Substitutions in a minibinder against LolA

The target was the outer membrane lipoprotein carrier protein LolA from a Bacteroidales bacterium, and the binder was a 76-residue helical miniprotein. All structures and binding changes here were computed predictions, not measurements.

Target sequence: MMKRLFTLMLLLAAALPLAAQKDAASLKALVDSNRVSFKYTLSAKDMPQISTTGTVILDGPCYHLSTKGAEIWCDGTTKWTVDTEAKEVYIESSEGTREFMVDPTAHLDRVDGLKVSEKQVSGVYNEVTQGAAVAFKLTSIKSSPLTGGTREFFFDVSTLGDEWVITDLR

Starting design: MTKLEKYRKYFDRLEKRMAKLAEEFIPDKKNPAYSSYVLRSLKYFFYLGEKAENEESYKKLFKFLFFFYLFFRDNR

Co-folded model of the target and the binder:
Amino acid sequence: MMKRLFTLMLLLAAALPLAAQKDAASLKALVDSNRVSFKYTLSAKDMPQISTTGTVILDGPCYHLSTKGAEIWCDGTTKWTVDTEAKEVYIESSEGTREFMVDPTAHLDRVDGLKVSEKQVSGVYNEVTQGAAVAFKLTSIKSSPLTGGTREFFFDVSTLGDEWVITDLR
Amino acid sequence: MTKLEKYRKYFDRLEKRMAKLAEEFIPDKKNPAYSSYVLRSLKYFFYLGEKAENEESYKKLFKFLFFFYLFFRDNR
């Protein structure tokens, strides 16, 4: 009787690491093959009252991040960083790995304690350049077929007033 | 102006905004733990900015500096 219970406990313990690996792979596959949207909350692990929130839509190479007073647009070719508080736009060529706040699944190798449930994803992201850990939570996760359209993710700088400063880094 | 010079100018502008935000928080004794966190982050970013010698270094720093800027701004 004791040996059967111990064996069962061992099997359950061994299943948890494998389930976490499957969760990480499933999240990446979801983003790679679908249009995905979510809300994020990022907080300093040492000071959880210090946080920032935003929303993201990912559609293949295209994305839109919206937070208070700032947006990032990328149509797969061009990236616009829009600071609405400062009234500045920065234009770059799209290149390299997307930022953690845009695509957390591109950085799962730096995530500890990944938890995936029906309604949320959470964990701790170890940001190397800051030397600090960032707790994150993704909520309102929705998926749908890829659209292939880029116009939704375009930011038209010609609609901005004259007070805006546009810096082209391309 | 070269790409490197453009990136350096943008980095300098954003760095100045972050320094100004930090001055608003550091005199405020309401949250001294937050002030310490901000100072450590700024010192690290100023160090990396001083070490940046090329366009690729500034591109990396810009991504992280803008993130910190939003973090500081949202917790003003």

The binder's third helix lay across LolA's strands, with Phe67 and Phe71 against target Leu42 and Arg73 paired with target Asp83 and Glu85. Helix 1 reached target Glu88 and Tyr90, while the start of helix 2 met the target loop bearing Met47. This was the first working design.

1. Changing tyrosine 10 to aspartate, arginine 17 to alanine and asparagine 75 to glutamine was predicted to impair binding greatly. Helix 1 lost a salt bridge to target Glu88, whereas Gln75 preserved the hydrogen bond to target Ser51's backbone. A carboxylate against target Tyr90 may have been costly, although no substitution was tested alone.

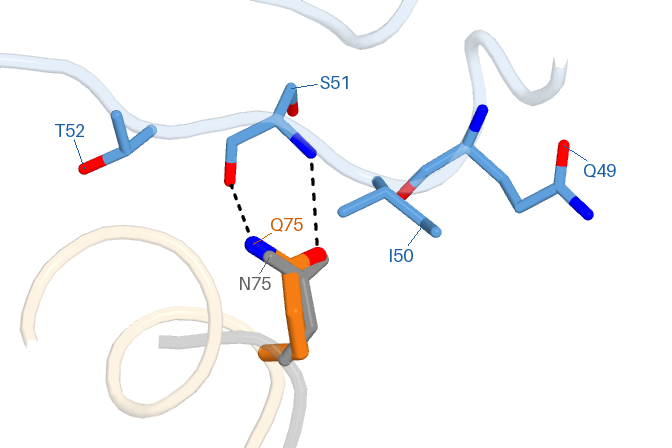
Asparagine 75 (gray) to glutamine (orange), with target Gln49, Ile50, Ser51 and Thr52 in blue. Only one of the repeated predictions is pictured each time, with dashes for its possible hydrogen bonds; the discussion ignores those that don't recur across predictions.

2. Arginine 17 to lysine, tyrosine 37 to proline and valine 38 to threonine were together predicted to improve binding greatly. Lys17 paired with target Asp83 as well as Glu88. In helix 2, Pro37 rested on target Asp46, where tyrosine had met target Met47. Thr38 hydrogen-bonded to that aspartate through both backbone and side chain, plausibly anchoring the loop as valine had not. This became the working design.

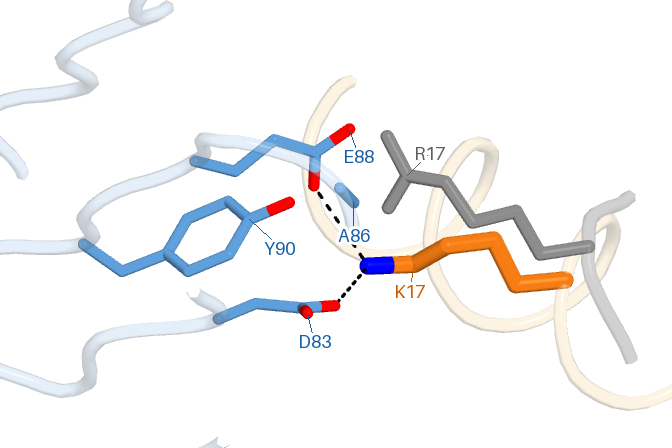
Arginine 17 to lysine, near target Asp83 and Glu88.

3. A variant with phenylalanine 66 to leucine and phenylalanine 71 to tyrosine was predicted to impair binding. In helix 3, Leu66 kept contact with target Thr81 but no longer reached target Ile72. Tyr71 added hydrogen bonds to the target backbone at Ala44 and Ile50 but lost target Leu42, perhaps a poor exchange for nonpolar packing.

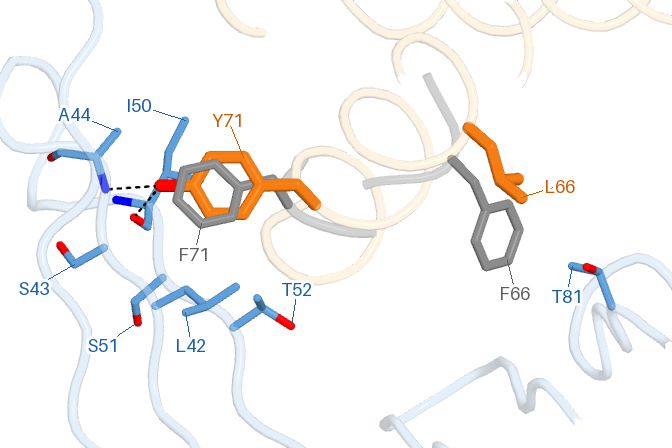
Phenylalanine 71 to tyrosine and phenylalanine 66 to leucine, with target Ala44, Ile50 and Thr81.

4. Substituting arginine 13 to methionine, phenylalanine 67 to tyrosine and arginine 76 to tyrosine sharply impaired predicted binding. The arginines' hydrogen bond to target Thr167 and salt bridge to target Glu85 disappeared. Tyr67 still touched target Leu42, Met101 and Val134, a greasy patch that may accommodate a hydroxyl poorly.

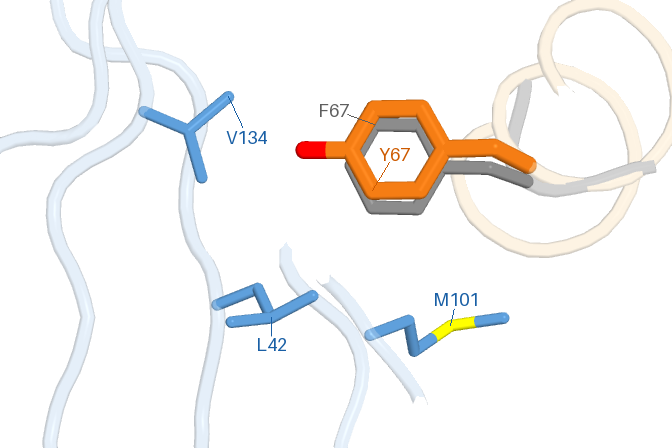
Phenylalanine 67 to tyrosine, among target Leu42, Met101 and Val134.

5. With serine 36 to alanine and phenylalanine 67 to glutamine, predicted binding was impaired. Target Asp46 lost its hydrogen bonds to the binder's loop serine and Thr38 backbone. Gln67 retained only target Met101, again suggesting that a polar group suited this patch badly.

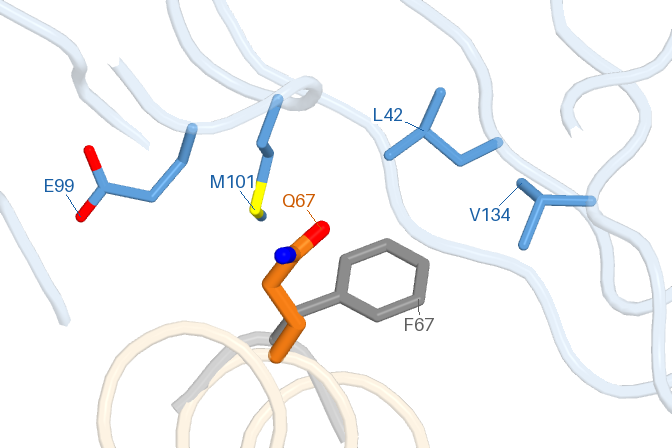
Phenylalanine 67 to glutamine, beside target Leu42, Met101 and Val134.

6. Tyrosine 10 to methionine, paired with serine 41 to glutamine, was predicted to improve binding. Met10 kept the packing against target Tyr90 and Leu169. In helix 2, serine had touched only target Gln130, but the longer glutamine also reached target Glu127 and Ala132, hydrogen-bonding to target Thr129 and the Gln130 backbone. That reach may explain the gain, and both substitutions entered the working design.

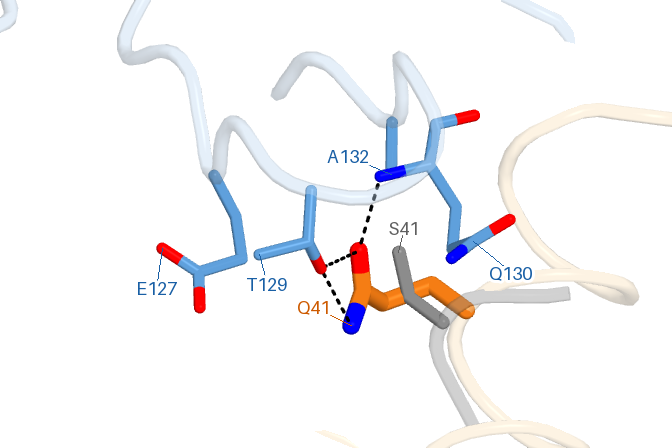
Serine 41 to glutamine, with target Glu127, Thr129, Gln130 and Ala132.

7. Lysine 17 to alanine, leucine 39 to phenylalanine and aspartate 74 to glutamate left predicted binding about the same. Phe39 stayed on target Met47, and Glu74 hydrogen-bonded to target Thr67 in addition to Thr52. Lys17's salt bridges vanished, so they were either dispensable or compensated. The working design was retained.

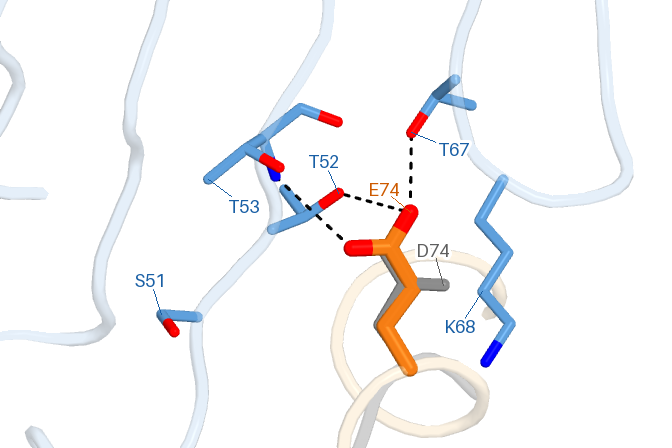
Aspartate 74 to glutamate, near target Thr52 and Thr67.

8. Changing phenylalanine 71 to alanine, phenylalanine 72 to asparagine and asparagine 75 to valine was predicted to impair binding. Ala71 fell short of target Leu42 and Val134, Asn72 set a polar group against target Ile50, and Val75 lost the hydrogen bond to target Ser51. These changes may jointly have loosened the end of helix 3.

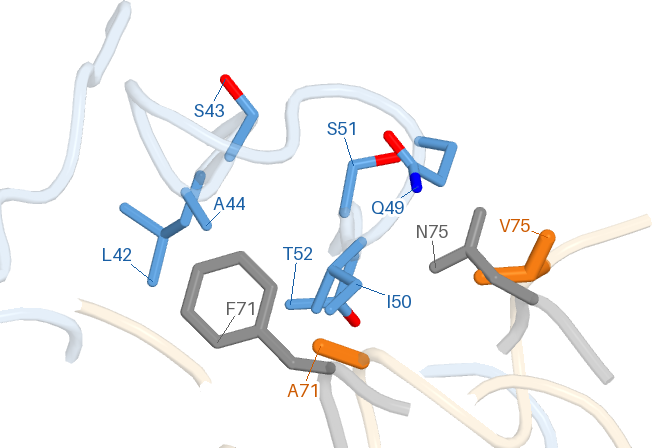
Phenylalanine 71 to alanine and asparagine 75 to valine, with target Leu42, Ile50 and Ser51.

9. Proline 37 to asparagine with lysine 63 to threonine was predicted to impair binding severely. Thr63 replaced a like-charge approach to target Lys79 with a hydrogen bond. However, Asn37 made no lasting contact, and binder Thr38 lost its hydrogen bonds to target Asp46. Releasing that loop probably outweighed any electrostatic relief.

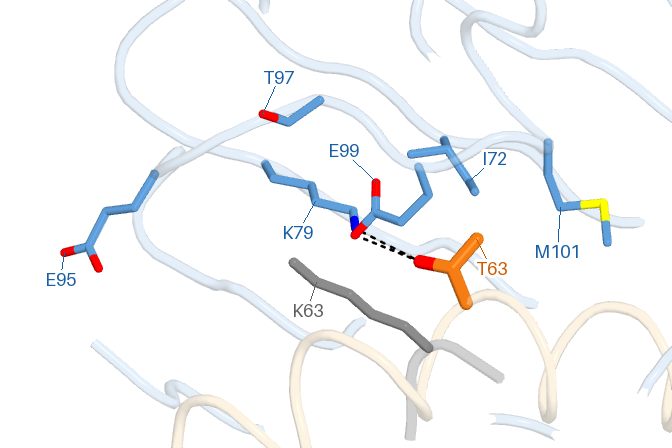
Lysine 63 to threonine, near target Lys79 and Glu99.

10. Leucine 39 to glutamate and phenylalanine 71 to tryptophan greatly impaired predicted binding. Glu39 gave up leucine's packing on target Met47, and binder Thr38 lost its backbone bond to target Asp46. Trp71 kept most of phenylalanine's partners, but its bulk may have displaced neighboring parts of the binder.

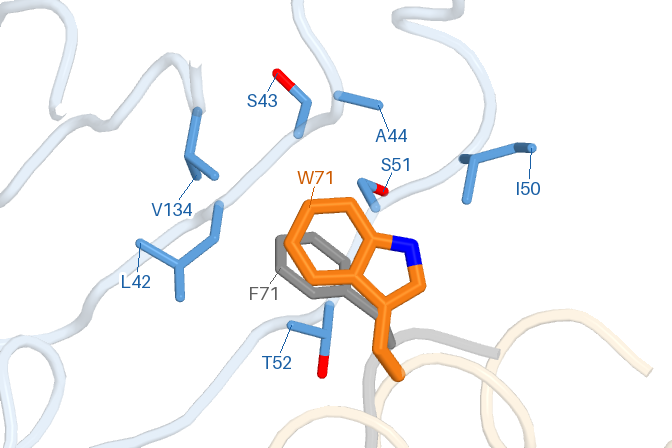
Phenylalanine 71 to tryptophan, among target Leu42, Ile50 and Val134.

11. After methionine 10 to arginine, glutamine 41 to glutamate and arginine 73 to leucine, predicted binding was essentially unchanged. Arg10 gained a salt bridge to target Glu92, while Leu73 forfeited those to target Asp83 and Glu85. Glu41 kept glutamine's hydrogen bonds but brought negative charge near target Glu127. Gains and losses may have cancelled, and nothing was carried forward.

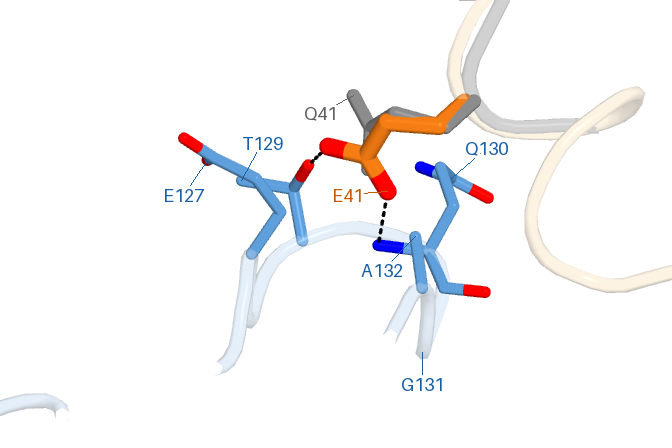
Glutamine 41 to glutamate, beside target Glu127, Thr129 and Gln130.

12. Lysine 6 to methionine, phenylalanine 71 to alanine and arginine 76 to leucine made little difference to predicted binding. Met6 settled against target Leu169, which lysine had only grazed. Ala71 kept just target Ile50 and Ser51, and Leu76 lost the bridge to target Glu85. The ring at binder position 71 thus appeared nonessential in this setting. The working design stood.

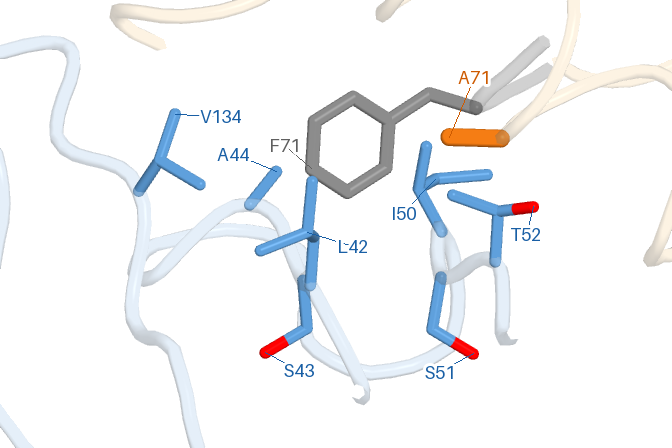
Phenylalanine 71 to alanine, with target Leu42, Ile50 and Ser51.

13. Combining arginine 73 to tyrosine with arginine 76 to phenylalanine was predicted to impair binding. Tyr73 hydrogen-bonded to target Glu85, but both arginines' salt bridges were gone, as were the bonds to the target backbone at Lys68 and Gly69. Since each arginine had been replaced separately in a neutral variant, this acidic patch may need at least one of them.

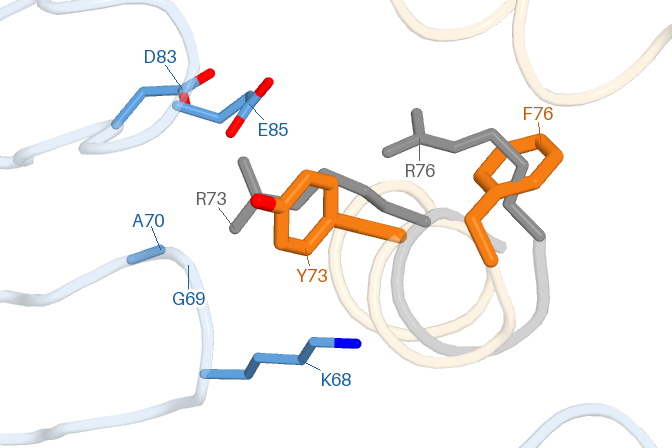
Arginine 73 to tyrosine and arginine 76 to phenylalanine, near target Asp83 and Glu85.

14. A variant with phenylalanine 67 to valine and phenylalanine 71 to methionine was predicted to improve binding. Val67 kept only target Met101, while Met71 held most of the ring's partners, trading target Val134 for Ala44. Smaller nonpolar side chains may have let helix 3 sit better, though the contacts alone did not explain the gain. Both joined the working design.

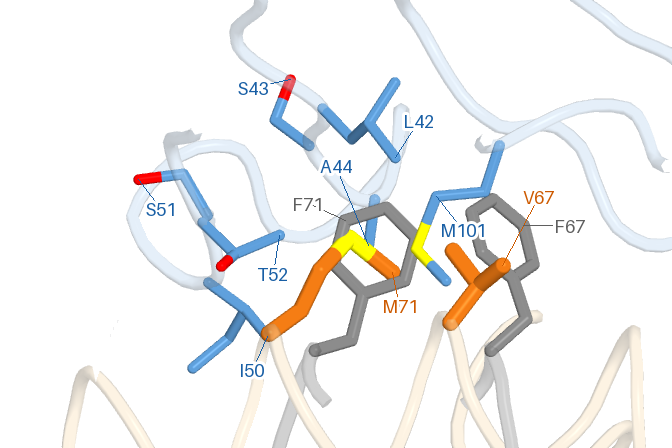
Phenylalanine 71 to methionine and phenylalanine 67 to valine, with target Leu42, Ala44, Ile50 and Met101.

15. Leucine 70 to threonine and asparagine 75 to phenylalanine were predicted to leave binding much as it was. Thr70 kept target Met101 but lost target Thr52. Phe75 exchanged the hydrogen bond to target Ser51 for packing on target Gln49, apparently an even trade overall. Neither was adopted.

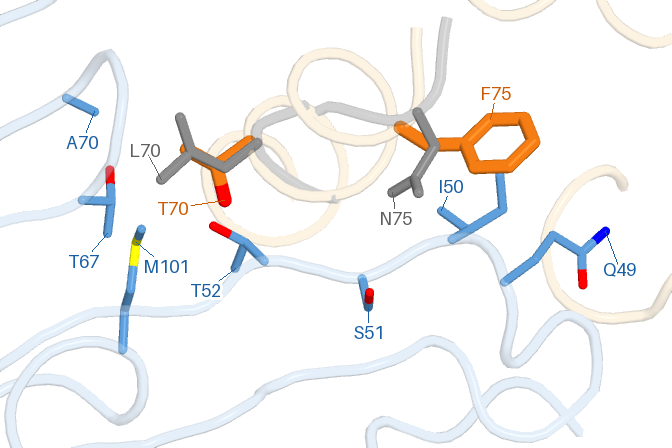
Leucine 70 to threonine and asparagine 75 to phenylalanine, near target Gln49, Thr52 and Met101.

16. With proline 37 to isoleucine, phenylalanine 64 to arginine and asparagine 75 to threonine, predicted binding held steady. Ile37's backbone bonded to target Asp46, perhaps offsetting the bond lost from binder Ser36. Arg64 left target Tyr125 but formed a salt bridge with target Glu127, and Thr75 preserved the bond to target Ser51. The working design did not change.

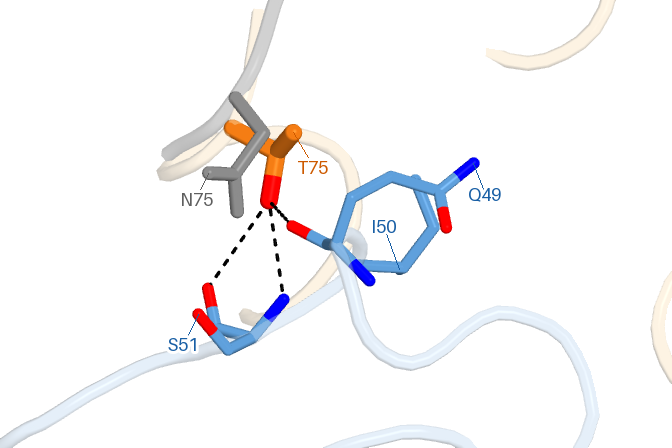
Asparagine 75 to threonine, beside target Gln49, Ile50 and Ser51.

The best design was variant 14, predicted to bind far better than the start. It carried the new residues Met10, Lys17, Pro37, Thr38, Gln41, Val67 and Met71.

Final design: MTKLEKYRKMFDRLEKKMAKLAEEFIPDKKNPAYSSPTLRQLKYFFYLGEKAENEESYKKLFKFLFVFYLMFRDNR

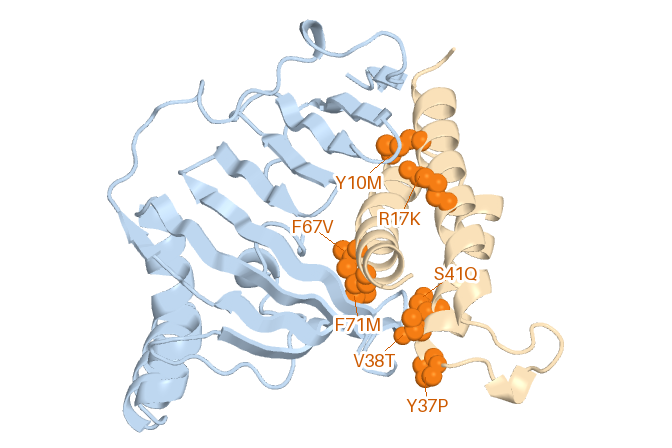
The final complex, with LolA pale blue, the binder pale orange and side chains that differ from the start as orange spheres.

Because substitutions came in groups, individual preferences remain inferences. On helix 3, the predictions favored moderately sized nonpolar side chains at 67 and 71, facing target Met101, Leu42 and Ile50, and an arginine at 73 or 76 near target Glu85. Around helix 2, they favored Ser36, Pro37 and Thr38 holding target Asp46, with a long hydrogen-bonding side chain at 41 reaching target Gln130. On helix 1, methionine at 10 suited target Tyr90. They argued against aspartate at binder position 10, polar groups at 67, larger aromatics at 71, removing both terminal arginines, and loosening the hold on target Asp46.